Biochemist: An arginine on a target strand offers a binder both backbone pairing and a charged side chain. It belongs to an N-acetylmuramoyl-L-alanine amidase from Selenomonadaceae, and our starting design is a 63-residue minibinder.

Target: MLDDTSNRDVTKKIIVHHTGNKTDVDMTARDIHLLHKYDFEWAGIGYHYVIRKDGLIERGRPETMKGAHSYGHNGDSIGIALSGNFDLADPTEYQMRSLMMLSAYLADKYDLELDDKGTLFGHRDMNDTRCPGDNLYNRLDFVRNYA

Starting binder: MSDEFKEVVIEFETKDGEKVSFTGDITVLDEPYTYYMYPHNGKFYEITVDEDGEVLEVEELKV

Computed backbone of the complex, before any changes:
Amino acid sequence: MLDDTSNRDVTKKIIVHHTGNKTDVDMTARDIHLLHKYDFEWAGIGYHYVIRKDGLIERGRPETMKGAHSYGHNGDSIGIALSGNFDLADPTEYQMRSLMMLSAYLADKYDLELDDKGTLFGHRDMNDTRCPGDNLYNRLDFVRNYA
Amino acid sequence: MSDEFKEVVIEFETKDGEKVSFTGDITVLDEPYTYYMYPHNGKFYEITVDEDGEVLEVEELKV
Repeated sequence: MLDDTSNRDVTKKIIVHHTGNKTDVDMTARDIHLLHKYDFEWAGIGYHYVIRKDGLIERGRPETMKGAHSYGHNGDSIGIALSGNFDLADPTEYQMRSLMMLSAYLADKYDLELDDKGTLFGHRDMNDTRCPGDNLYNRLDFVRNYA
Repeated sequence: MSDEFKEVVIEFETKDGEKVSFTGDITVLDEPYTYYMYPHNGKFYEITVDEDGEVLEVEELKV
């Protein structure tokens, strides 16, 4: 699949991912960038944001660019990945706080309403995948209800 | 390696005088600046860093 890095014309939704390695590893944006660029031969990291286990938010792909994170949905979405495997562990309290605040900020920026399932999604809502893991997916209503 | 890795310590001071630091990577797609976001004490900050790791701006984001 060719990685299309053109600008996104519209932002309609936020899609939440985990990095989903075999272990619950704290992947950095740099780790993901190297994987996507050299192993997948993409332009670079496909997510727009990475939330580390301590809650630090690292910028990935420039926000106005099309991502490479959800087949069929890269043209109208922002991709946020939390580092870890949330079939194996829970997201940290710090990661959830950062996801809530980042999602609220982006929702205001792009005039989205997070309080329904029409704008904030787990990756599995869009594609045939277990991403972002049950333990993160089942917490997304906390993000939607954050004011 | 085609991408240059640059690990830097980023430091800023909050409005209530607390000093915060973290280590960031500056490896992005041909962007002149790197952006981090950091929740702290109920507030949400964006930190803008140049190619040399110098903090150019700390902005409190509306949440």

Structural biologist: That is the target's Arg59, which, with its neighbour Ile57, pairs with the binder's third strand. All structures and outcomes here are computed, and none has been measured.

Biochemist: How does M37L alter the interaction?

Structural biologist: It is predicted to weaken. The binder's Met37, on strand three, lies against target Tyr49 and Ile57 and hydrogen-bonds to the latter's backbone. With leucine, no reliable binding arrangement emerges. Perhaps the position needs methionine's reach and flexibility.

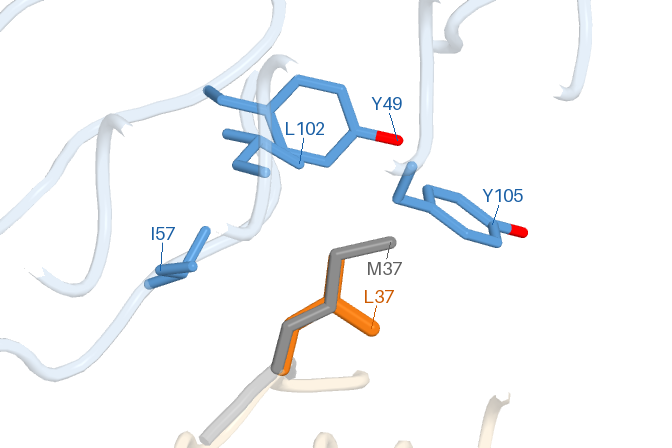
M37L beside target Tyr49, Ile57, Leu102 and Tyr105, with the old side chain gray, the new one orange and target residues blue. Each close-up shows one of several predicted models, with close polar atoms joined by dashes; the description keeps to bonds found in a majority of the models.

Biochemist: Is the binder worse after Y36T?

Structural biologist: Yes, it is expected to bind worse. Its Tyr36 covers target Leu56 and Glu58, whereas the threonine variant cannot be placed with confidence. A small side chain probably cannot replace the ring's broad surface.

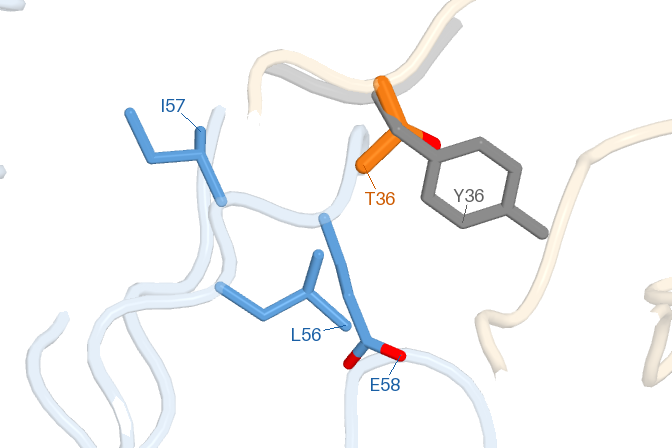
Y36T with target Leu56, Ile57 and Glu58.

Biochemist: Does L61I compromise recognition of the target?

Structural biologist: Yes, predicted recognition suffers. Leu61, in a binder loop, rests on target Tyr105, and with isoleucine the docking becomes uncertain. Both are hydrophobic, so shape may be what matters.

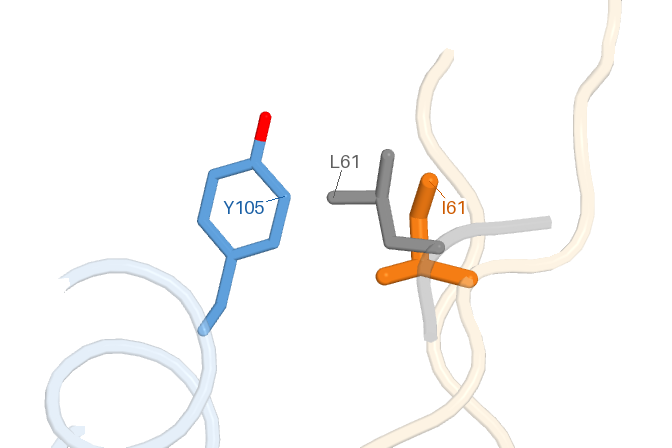
L61I with target Tyr105.

Biochemist: Is F44L worth making?

Structural biologist: Probably, as a gain in binding is predicted. On the binder's fourth strand, Phe44 touches target Ile57, Met101, Leu102 and Tyr105, while leucine keeps only Met101. Lost contacts don't explain a gain, though a smaller residue might let its neighbours settle. This variant becomes the incumbent, the design that further swaps build on.

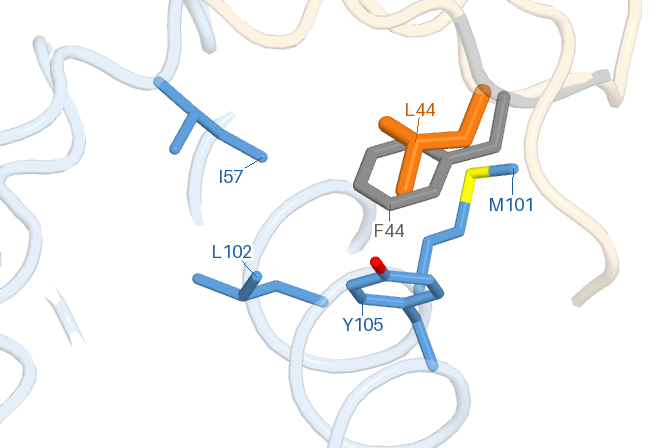
F44L with target Ile57, Met101, Leu102 and Tyr105.

Biochemist: What does E46Q do to the interaction?

Structural biologist: The modelled interaction is enhanced. The binder's Glu46 originally formed a salt bridge with target Arg59, but in the incumbent it has no stable partner, and neither does glutamine. The benefit may be indirect: binder Tyr35 gains packing and a hydrogen bond with target Tyr49, and binder Asp30 bonds to target His33, although binder Asp25 leaves target Thr28. E46Q is kept.

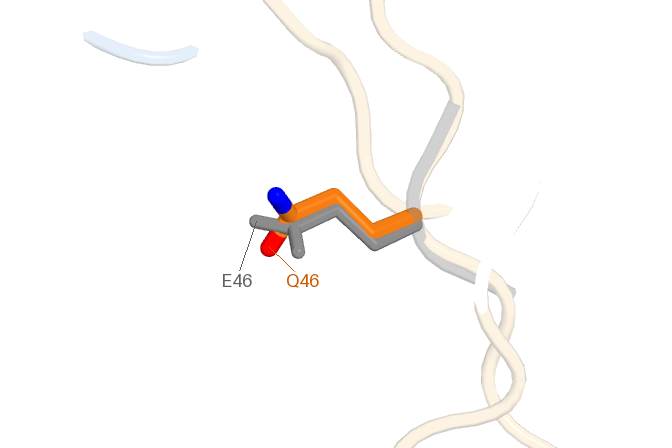
E46Q, with no target residue near enough to draw.

Biochemist: Is the E31D variant a worse binder than the incumbent?

Structural biologist: No, predicted binding is about the same. The binder's loop residue Glu31 grazes target Arg59 and Pro62, while aspartate makes a salt bridge to that arginine. The cost of shedding water may cancel the attraction. The incumbent stays.

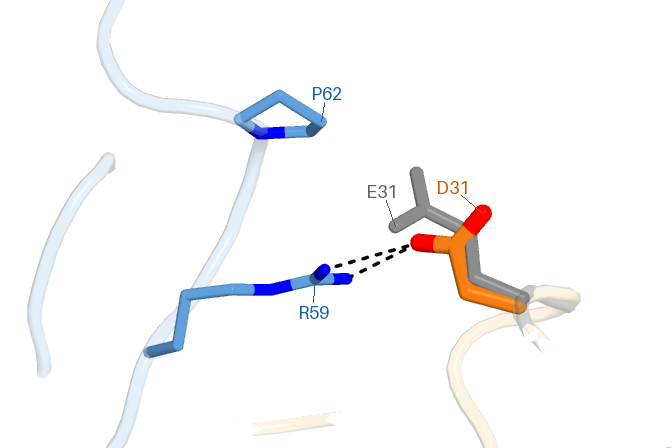
E31D with target Arg59 and Pro62.

Biochemist: Do F22L and Y35D together compromise recognition?

Structural biologist: Yes, severely, in the prediction. On binder strand two, leucine only brushes target Leu56, where Phe22 sat snugly. On strand three, Asp35 forms a salt bridge with target Arg59 but gives up tyrosine's backbone bond to it and the contacts with target Tyr49. Binder Asp30 also loses target His33 and Lys37. Neither swap can be blamed alone.

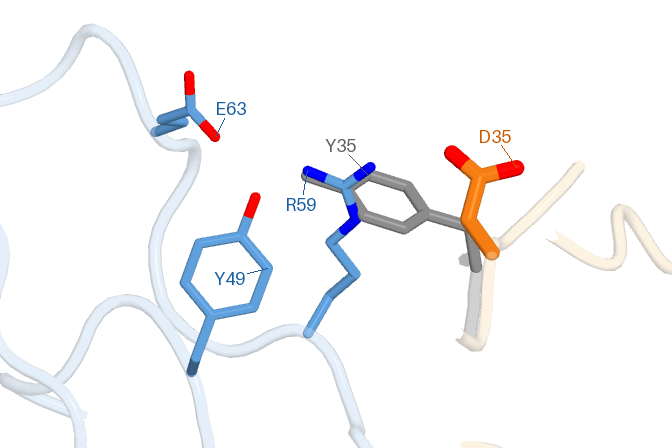
Y35D with target Tyr49, Arg59 and Glu63.

Biochemist: Would Y36H with L61Y be worthwhile?

Structural biologist: Probably not; binding is predicted to fall sharply. Histidine, smaller and more polar, loses the hold that binder Tyr36 has on target Leu56 and Glu58, while binder Tyr61 still meets target Tyr105. Binder Asp30 again loses its partners. I suspect the histidine, but the pair doesn't isolate it.

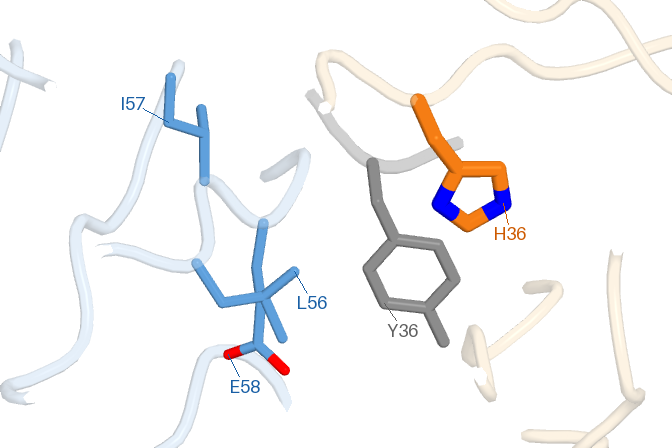
Y36H with target Leu56, Ile57 and Glu58.

Biochemist: How does F22Y change the interaction?

Structural biologist: It is greatly diminished in the model. Either ring lies against target Leu56, so that contact doesn't explain it. The added hydroxyl may shift the binder, since its Leu29 moves from target Gly60 to Arg61 and Pro62, and its Asp3 and Asp30 lose hydrogen bonds.

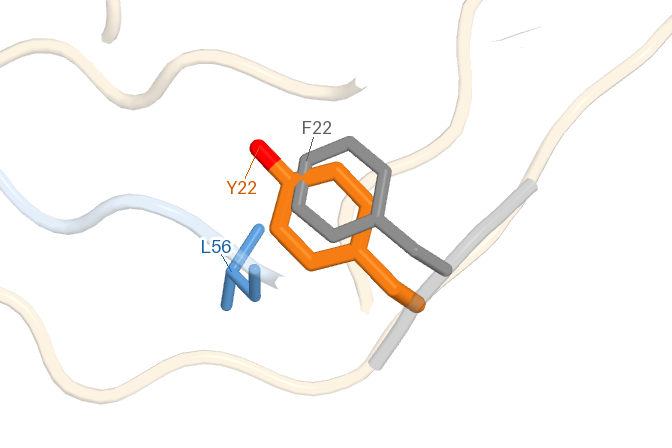
F22Y with target Leu56.

Biochemist: Does M37S leave a worse binder than the incumbent?

Structural biologist: Yes, far worse, by prediction. In the incumbent, Met37 reaches target Tyr49 and Ile57 on the strands and Leu102 and Tyr105 on a helix. Serine keeps only the backbone bond and packing with Ile57. Together with the leucine result, this suggests that a long, flexible hydrophobic chain best fills the space.

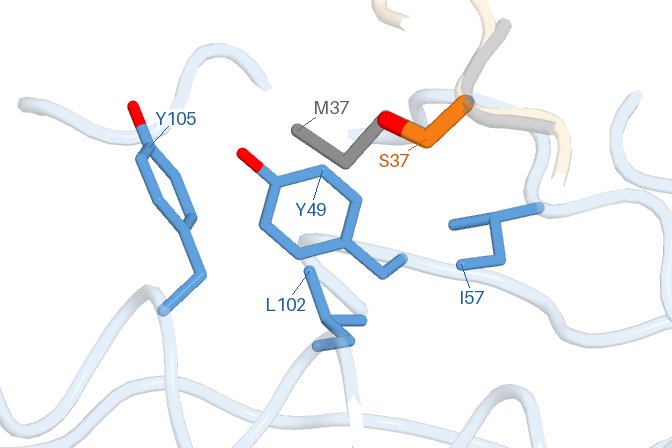
M37S with target Tyr49, Ile57, Leu102 and Tyr105.

Biochemist: Is recognition compromised by L44I?

Structural biologist: Yes, it is expected to decline. Isoleucine hardly reaches target Met101, which binder Leu44 sits against. Binder Met37 also loses target Tyr105, and binder Val63 loses Met101. Branching next to the backbone seems to suit this helix face less well.

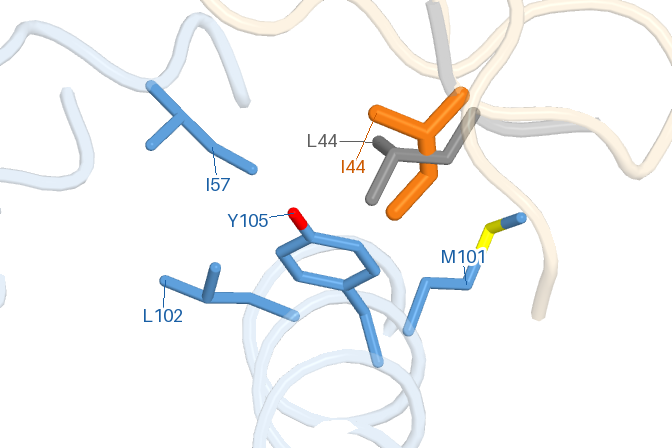
L44I with target Ile57, Met101, Leu102 and Tyr105.

Biochemist: What about Y35W? Is it worth it?

Structural biologist: Probably not, since predicted binding drops. Tryptophan still lies against target Tyr49 and Arg59, but tyrosine's hydrogen bond to the former and backbone bond to the latter disappear. Aromatic bulk apparently cannot replace them.

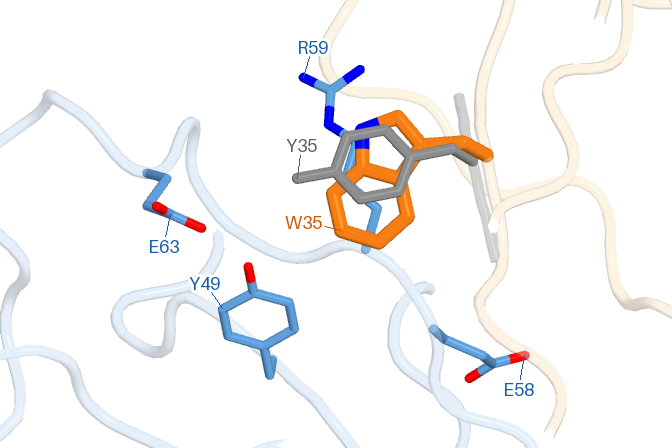
Y35W with target Tyr49, Glu58, Arg59 and Glu63.

Biochemist: And how does Y35L affect the interaction?

Structural biologist: The computed interaction weakens. Leucine preserves the backbone bond and packing with target Arg59 but loses target Tyr49. Of the residues tried here, only tyrosine hydrogen-bonds to both, which may be its advantage.

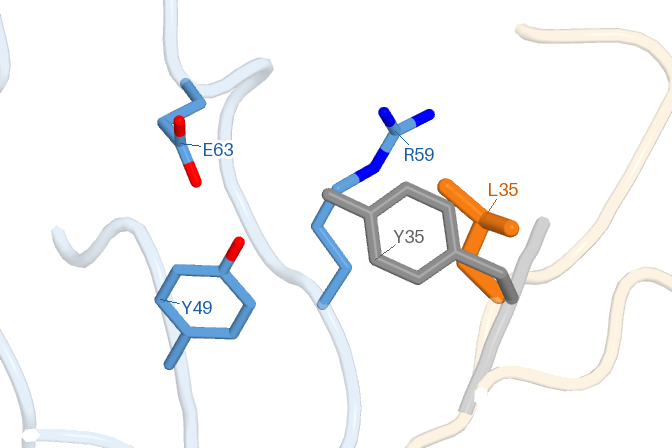
Y35L with target Tyr49, Arg59 and Glu63.

Biochemist: Is the binder worse with I26V and Y36F?

Structural biologist: No, it is predicted to bind better, and both swaps join the incumbent. Binder loop position 26 makes no lasting target contact with either residue, and Phe36 covers target Leu56 and Glu58 as tyrosine did. The contacts neither explain the gain nor say which swap supplies it.

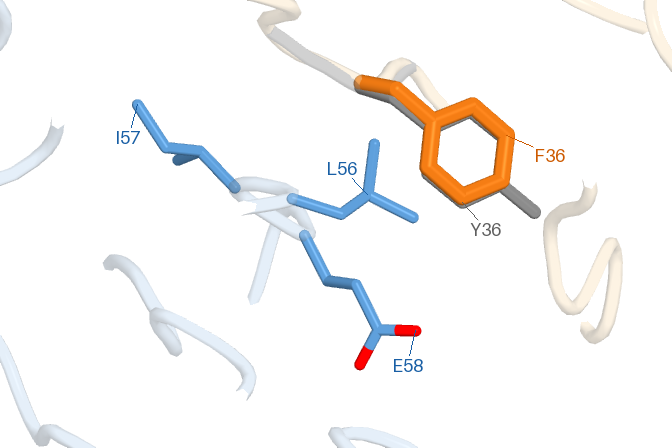
Y36F with target Leu56, Ile57 and Glu58.

Biochemist: Does T27I impair recognition?

Structural biologist: Yes, modelled recognition is poorer. Either side chain in this binder loop leans on target Arg30, but nearby binder Leu29 loses target Ala29. The bulkier isoleucine may nudge the loop out of place.

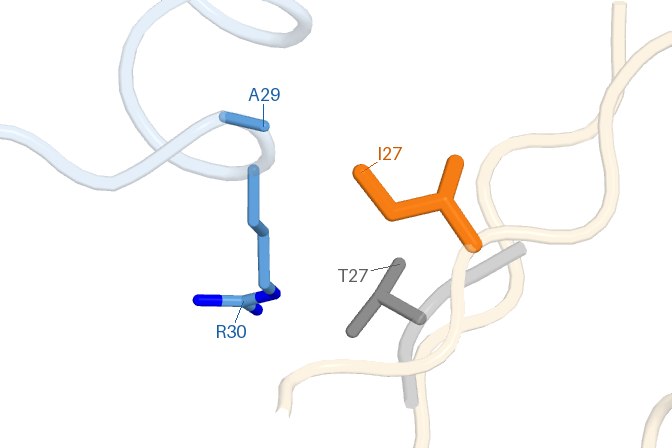
T27I with target Ala29 and Arg30.

Biochemist: Is I10V plus D30E worth having?

Structural biologist: Probably not; weaker binding is expected. Position 10, on binder strand one, has no consistent target contact either way. Binder Asp30 hydrogen-bonds to target His33 and forms a salt bridge with Lys37, whereas the longer glutamate lies against target Pro62 and Met65. Binder Thr27 also loses target Arg30. A displaced loop is plausible, though the swaps aren't separated.

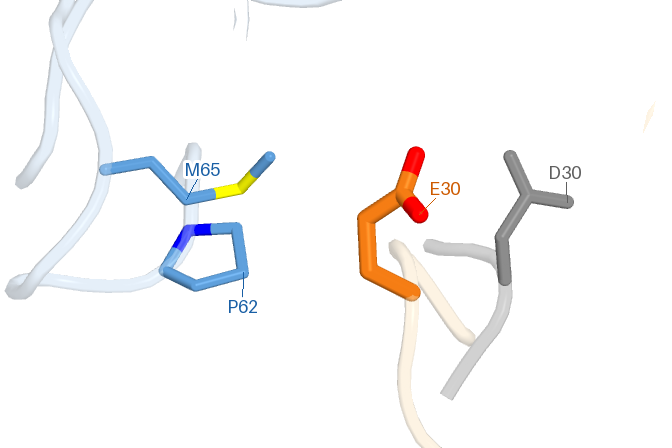
D30E with target Pro62 and Met65, the old binder overlaid on the new pose.

Biochemist: What effect does F36Y have on the interaction?

Structural biologist: It is predicted to diminish. The restored tyrosine still covers target Leu56 and Glu58, while binder Glu31 gains a salt bridge to target Arg59 and binder Leu29 loses target Ala29. Because binder Val26 remains, this isolates the hydroxyl and suggests that phenylalanine contributed to the earlier gain.

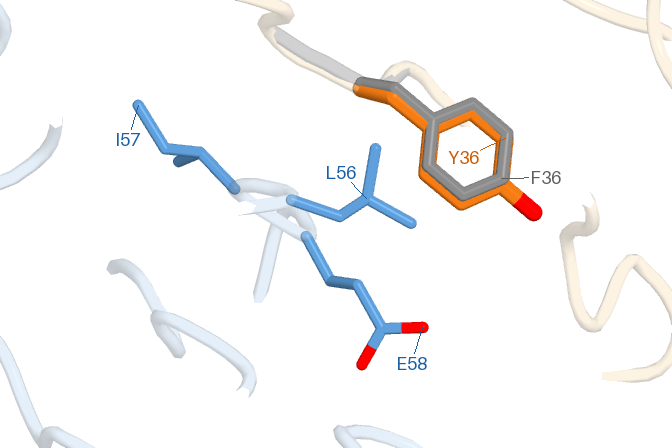
F36Y with target Leu56, Ile57 and Glu58.

Biochemist: Do T34H and Y35E make a worse binder than the incumbent?

Structural biologist: Yes, predicted binding is much worse. Binder Thr34 skims target Arg59, and histidine finds no regular partner. Binder Glu35 trades the backbone bond to Arg59 and the contacts with target Tyr49 for a salt bridge to that arginine, while binder Thr27 and Leu29 lose packing. This echoes Y35D, though neither acidic swap appears alone.

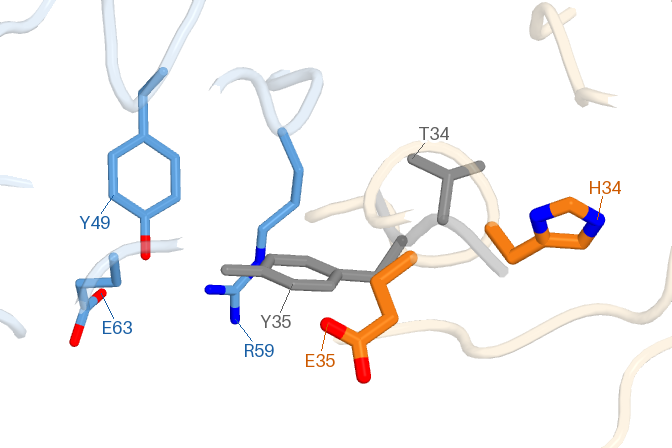
Y35E and T34H with target Tyr49, Arg59 and Glu63.

Biochemist: Which design comes out best overall?

Structural biologist: The one carrying I26V, Y36F, F44L and E46Q. It is predicted to bind far better than the start, with a confidently modelled interface.

Final binder: MSDEFKEVVIEFETKDGEKVSFTGDVTVLDEPYTYFMYPHNGKLYQITVDEDGEVLEVEELKV

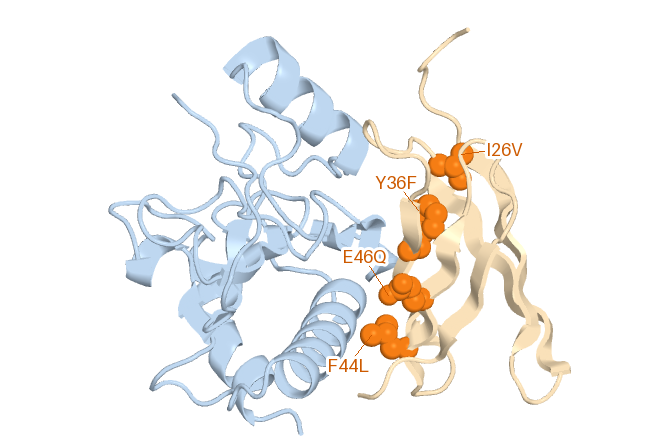
The final complex, with the target pale blue, the binder pale orange and side chains that differ from the start as orange spheres.

Biochemist: So what does this target want from a binder?

Structural biologist: The predictions favor a strand paired with the backbone of target Ile57 and Arg59. Along that binder strand, they favor tyrosine at 35 to bond with target Tyr49, phenylalanine at 36 over target Leu56 and Glu58, and methionine at 37 to span the target's strands and helix.

Around that core, they favor binder Phe22 against target Leu56, leucines at 44 and 61 against target Met101 and Tyr105, and neutral glutamine at 46. The binder loop does best with Thr27, Leu29 and Asp30 facing target Arg30, His33 and Lys37.

They argue against shortening binder residue 37, adding ring hydroxyls at 22 or 36, and placing isoleucine at 27, 44 or 61. No variant that gains a salt bridge to target Arg59 improves, so they favor holding that arginine through backbone pairing and packing.